The starting design was a 122-residue nanobody modelled against a Hahella protein annotated as "polyketide synthase modules and related protein", of which the target sequence may be one domain.

Target: MKLEKEYIVSFILDRASELTKTSREQLIGDTALASIGVDSLYAVLICGRLEDHFGIEIEPILMFEHRTANEVADALLKMAQPV

Starting design: QVQLVESGGGSVQAGGSLRLSCAASGSKFSPSTMGWYRQAPGKQRELVAAINRDGIIFYADFVKGRFTISRDNAKNTVYLQMNSLKPEDTAVYYCKANYRNPANPWYSLKYWGQGTQVTVSS

Predicted structure:
Amino acid sequence: MKLEKEYIVSFILDRASELTKTSREQLIGDTALASIGVDSLYAVLICGRLEDHFGIEIEPILMFEHRTANEVADALLKMAQPV
Amino acid sequence: QVQLVESGGGSVQAGGSLRLSCAASGSKFSPSTMGWYRQAPGKQRELVAAINRDGIIFYADFVKGRFTISRDNAKNTVYLQMNSLKPEDTAVYYCKANYRNPANPWYSLKYWGQGTQVTVSS
């Protein structure tokens, strides 16, 4: 499977929807995650799911330095080259 | 208890090849992700490559197509084929495996191998 930014963004938004109980259909890549209730605990949990799913170590600061799933996905792609 | 057994390290001349293997055992579940990290003296440990159960692959930038990661899900084994080796690739290479707890999907367990030395002479 080819890894694309849209896949990473969707993964992040699915996890944010699960944690905050926000309707997934209302979330887009530029949604400010804090505005829907992603606090520091939820950010750490999403970071852990990203690490588990992609198999790379991710510093939790990544989730705090970026406001949106698009920005997090861009940062993740810079850390490693997807196939 | 999960154990990771690494093999395939050693010494080669620049331009040579090595193939690393790492077999995970001790759980009835397969790892969600397996991968390779390396650490050279005086440097931080860094990702080399990772592959998940579905075949999604990440490579570090320095790999530049020289290394290929693959996985045999039936054997819970990950491989790293390293070609066109350079002296800069000299490091201890560590296998890593992540297991996700199906009963608590927000919880995972991470295991590391003992490391295997790769030395590339100029």

All structures and binding effects here were estimated by computation and would have to be confirmed by experiment. Residues are numbered sequentially along each chain, not by an antibody scheme.

The nanobody sat across target residues Glu51 to Glu57, where a helix runs into a loop, and hydrogen-bonded to their backbone. Its CDR2 loop covered a hydrophobic patch around target Leu3 and Phe54, while CDR3 reached helical residues including target Leu19 and Arg49.

The first candidate put leucine in place of Asn52 and arginine in place of Ile57. In CDR2, the asparagine had hydrogen-bonded to the backbone of target His53, and the isoleucine had rested against target Val83. Predicted binding was reduced, and the starting design remained the running best. No reliable pose emerged, but leucine's inability to make that hydrogen bond may have contributed.

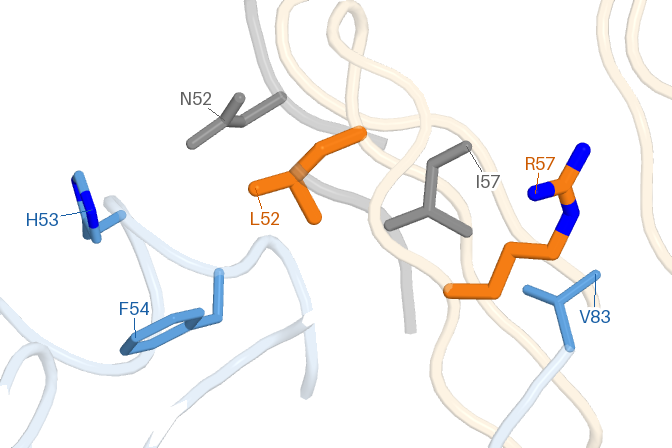
Leucine in place of Asn52 and arginine in place of Ile57, with old side chains gray, new ones orange, and target His53, Phe54 and Val83 blue. Throughout, dashed lines are the polar contacts of just the one model drawn; some don't hold up in repeat predictions, and the text doesn't count them.

Next came serine in place of Thr33 in CDR1 and isoleucine in place of Phe58 in CDR2. The threonine had bonded to the backbone of target Asp52 and touched Gly55, while the phenylalanine had lain against target Leu3, Phe54, Ile56 and Ala80. Predicted binding improved, and both mutations were kept. Serine bonded to the backbone of both Asp52 and Gly55, and isoleucine retained the ring's partners except Phe54. The added bond or an easier hydrophobic fit could have been responsible.

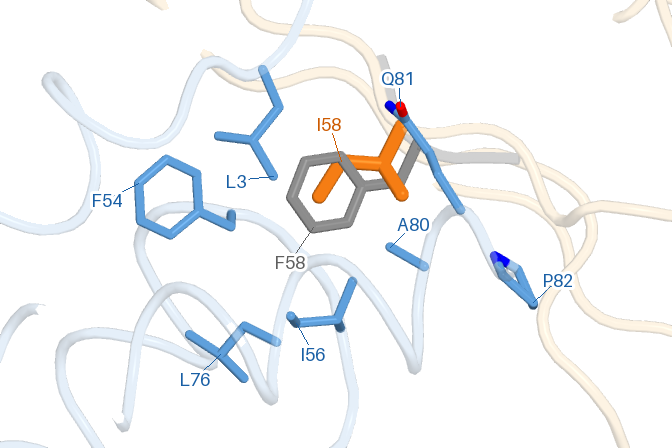
Isoleucine in place of Phe58, with target Leu3, Phe54, Ile56 and Ala80.

Glutamate in place of Ser32 changed a CDR1 residue that had touched and hydrogen-bonded to target Asp52. This improved predicted binding and became the running best. Glutamate lay against target Asp52 and His53 and hydrogen-bonded to the histidine, while binder Lys110 gained a salt bridge to Asp52. The longer side chain probably helped by reaching His53.

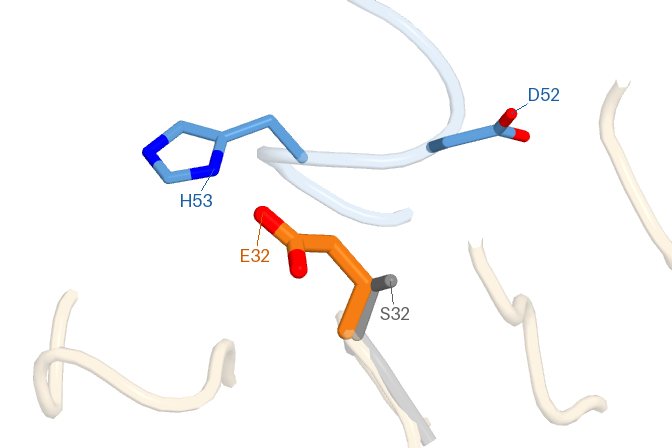
Glutamate in place of Ser32, beside target Asp52 and His53.

Histidine in place of Ser33 was paired with proline in place of Ile57, altering the partner of the target's Asp52 and Gly55 backbone and the contact with its Val83. Predicted binding was greatly reduced, and the pair was dropped. The pose was uncertain, but histidine may have been too bulky, or proline may have distorted CDR2.

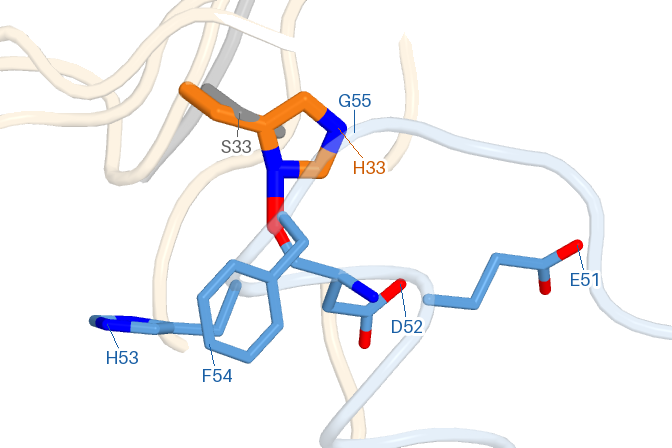
Histidine in place of Ser33, with target Glu51 through Gly55.

Another candidate carried asparagine in place of Glu32, which had engaged target Asp52 and His53, and histidine in place of Lys96, which had formed a salt bridge from CDR3 to target Glu57. A large reduction in predicted binding followed, and neither was kept. Without a dependable pose, one can only suppose that the shorter side chains fell short of their partners.

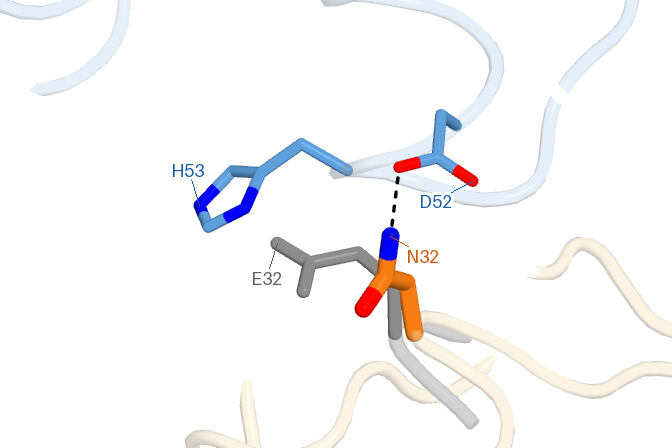
Asparagine in place of Glu32, near target Asp52 and His53.

Histidine in place of Tyr59 came with lysine in place of Trp106. The CDR2 tyrosine had touched target Val83 and shared a backbone hydrogen bond with Gln81; the CDR3 tryptophan had covered target Arg15, Leu19, Leu45 and Arg49. Predicted binding was reduced, so the running best stood. Histidine preserved the tyrosine's contacts, whereas lysine reached only Leu19, and binder Gly55 lost a backbone bond to target Met1. Loss of the broad indole surface seemed the likelier cause.

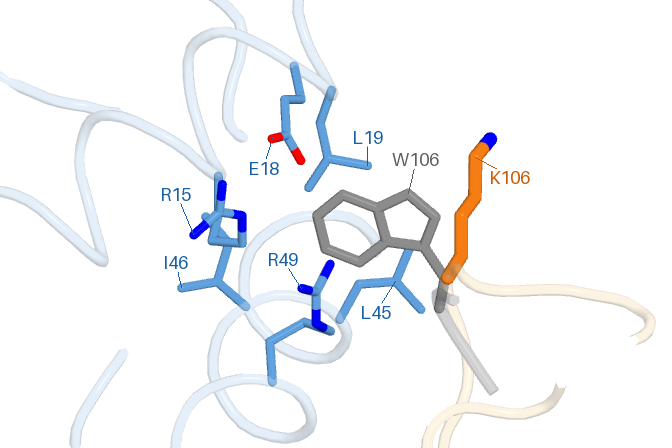
Lysine in place of Trp106, with target Arg15, Leu19, Leu45 and Arg49.

Leucine in place of Arg100 altered a CDR3 residue lying close to target Arg49. Predicted binding was improved, and the mutation was carried forward. Leucine settled against Arg49, plausibly exchanging repulsion between positive charges for nonpolar contact with the arginine's long side chain.

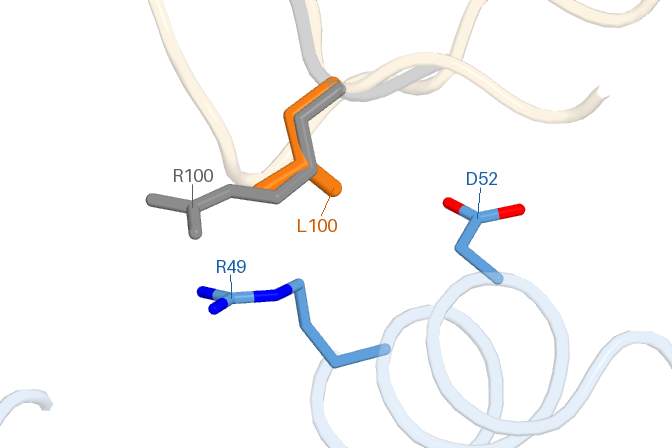
Leucine in place of Arg100, beside target Arg49 and Asp52.

Lysine was then tried in place of Asn52, which by now hydrogen-bonded to both the backbone and side chain of target His53. It sharply reduced predicted binding and was discarded. No trustworthy pose was found, though a long, charged side chain would be unlikely to reproduce the short amide's bonding geometry.

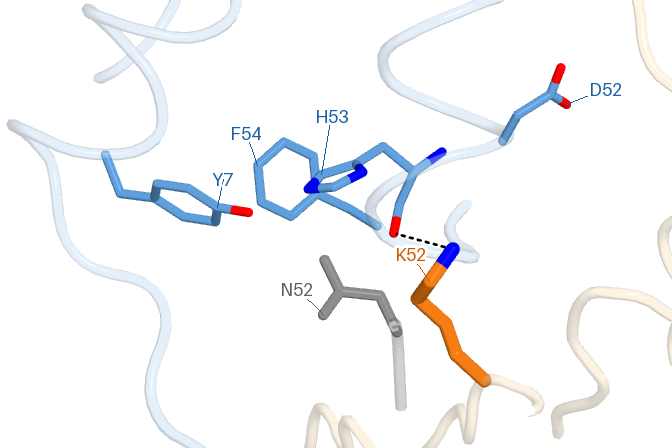
Lysine in place of Asn52, with target Tyr7, Asp52, His53 and Phe54.

Aspartate in place of Asn52, the partner of target His53, accompanied asparagine in place of binder Ile56, which had nestled among target Met1, Leu3, Tyr7 and Phe54. Predicted binding was greatly reduced, leaving the running best as it was. The complex could not be placed reliably. Aspartate lacks the amide's hydrogen-bond donor, and asparagine is polar for so greasy a patch, so either could have hurt.

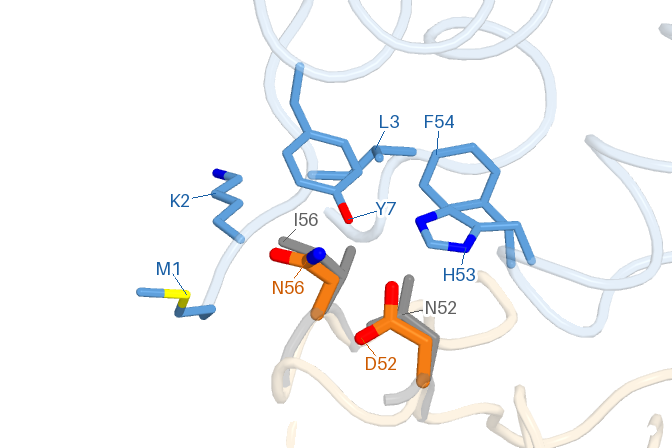
Aspartate in place of Asn52 and asparagine in place of Ile56, laid onto the earlier pose, with target Leu3, Tyr7, His53 and Phe54.

Arginine in place of Ser33 and serine in place of Asn52 changed residues that had together bonded to target Asp52, His53 and Gly55. The result was strongly reduced predicted binding, and both were set aside. Disruption of those bonds was plausible, although no clear pose was available to show it.

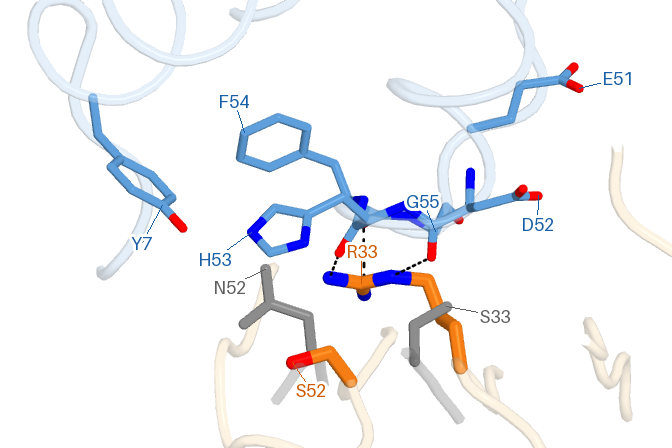
Arginine in place of Ser33 and serine in place of Asn52, with target Tyr7 and Glu51 through Gly55.

Valine in place of Ile58 was combined with glycine in place of Ser108. The isoleucine had contacted target Leu3, Ile56 and Ala80, and the CDR3 serine had hydrogen-bonded to target Asp52. Predicted binding was essentially unchanged, and neither was adopted. Valine lost Ala80 and glycine only grazed Asp52, but salt bridges gained from binder Lys96 and Lys110 to target Glu57 and Glu51, respectively, may have compensated.

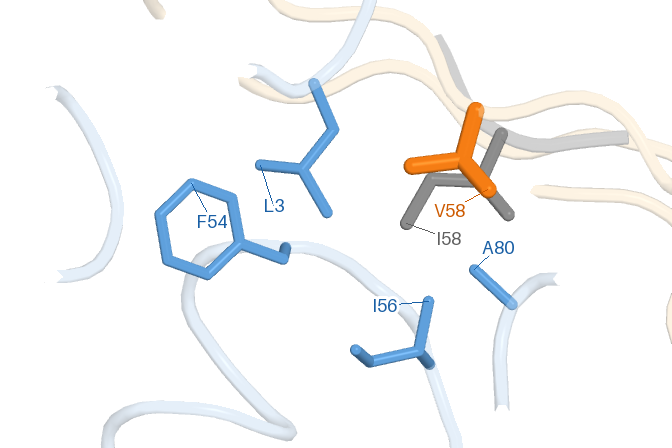
Valine in place of Ile58, with target Leu3, Phe54, Ile56 and Ala80.

The following candidate had aspartate in place of Ser33, which had bonded to the target backbone at Asp52 and Gly55, and proline in place of binder Gly55, which had brushed target Met1. Predicted binding was much reduced, and the running best held. No pose was convincing; aspartate may have been repelled by backbone carbonyls, or proline may have strained CDR2.

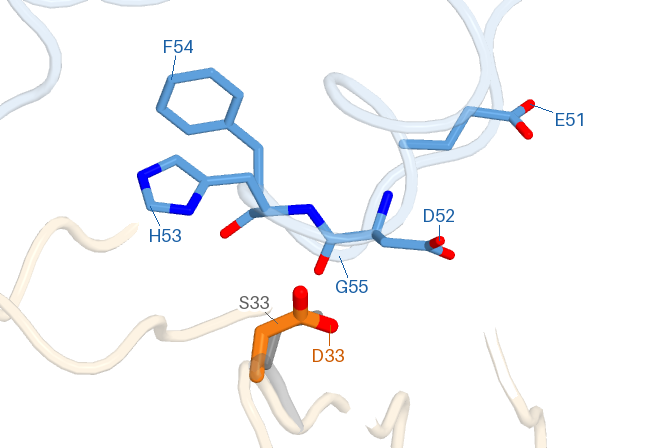
Aspartate in place of Ser33, laid onto the earlier pose, with target Glu51 through Gly55.

Arginine in place of Asn52 changed only the residue bonded to target His53. Predicted binding was greatly reduced, and the mutation was not retained. The pose was unresolved, but as with lysine, the result suggested that hydrogen-bond donors on a long side chain could not substitute for the compact amide.

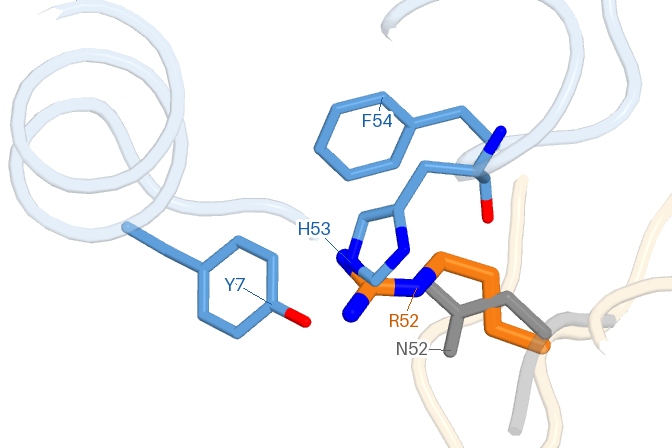
Arginine in place of Asn52, laid onto the earlier pose, with target Tyr7, His53 and Phe54.

Threonine in place of Ile57 affected a residue that now only skimmed target Met1. It left predicted binding about unchanged and was not carried forward. Threonine bonded to the Met1 backbone through both its own backbone and its hydroxyl, but bonds to a potentially mobile chain end may have been worth little.

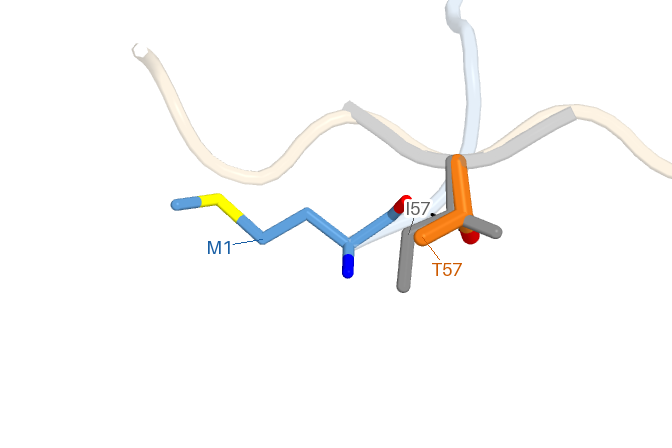
Threonine in place of Ile57, beside target Met1.

Valine in place of binder Ile56 was tested with isoleucine in place of Tyr107. Ile56 had contacted target Met1, Leu3, Tyr7 and Phe54, whereas the CDR3 tyrosine had no consistent partner at this stage. Predicted binding improved, giving a new running best. Valine kept the same neighbours and Ile107 found no steady partner, so the contacts did not explain the gain.

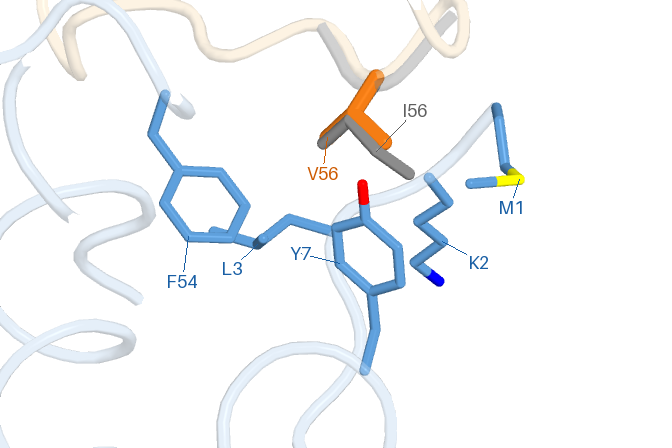
Valine in place of Ile56, with target Met1, Leu3, Tyr7 and Phe54.

Phenylalanine in place of Asn52, which had bonded to the backbone of target His53, was joined by asparagine in place of Lys96, by then only marginally in contact with target Glu57. Predicted binding was severely reduced, and both were rejected. No reliable pose was obtained, though an aromatic ring could not have supplied the amide's hydrogen bond.

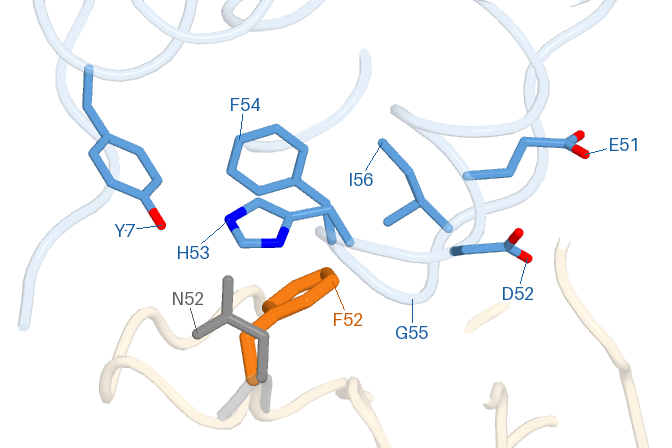
Phenylalanine in place of Asn52, laid onto the earlier pose, with target Tyr7 and Glu51 through Ile56.

The best design overall carried Glu32, Ser33, Val56, Ile58, Leu100 and Ile107. Its predicted binding was greatly improved over the start, and its interface was modelled with confidence.

Final design: QVQLVESGGGSVQAGGSLRLSCAASGSKFSPESMGWYRQAPGKQRELVAAINRDGVIIYADFVKGRFTISRDNAKNTVYLQMNSLKPEDTAVYYCKANYLNPANPWISLKYWGQGTQVTVSS

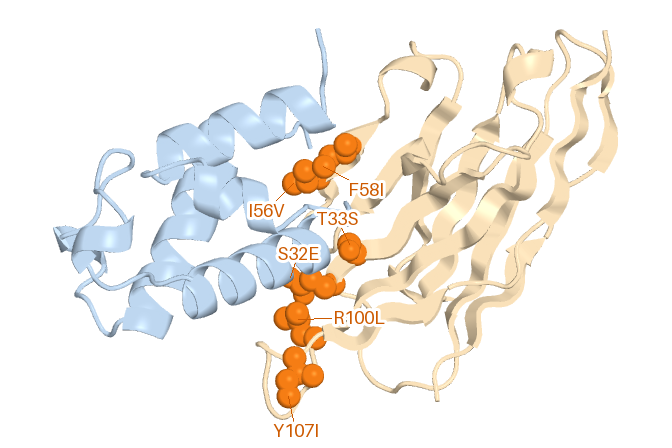
The whole final complex, with the target pale blue, the binder pale orange and side chains that differ from the start as orange spheres.

The predictions favored compact hydrogen-bond donors against the target backbone from Asp52 to Gly55, namely binder Ser33 and Asn52, with Glu32 reaching target His53. On one side they favored branched hydrophobic residues at binder positions 56 and 58, over target Leu3 and Phe54. On the other they favored Trp106 across the helical surface and leucine rather than a positive charge at position 100, beside target Arg49. Binder Arg45 complemented target Glu57, and Lys110 complemented target Glu51 and Asp52.

The clearest thing to avoid was replacing binder Asn52: every candidate that did so had reduced predicted binding, although only lysine and arginine were tested alone. Bulky or charged residues at binder position 33, a polar residue at 56, proline in CDR2 and loss of Lys96 or Trp106 also appeared disfavored, but each was seen only alongside another mutation.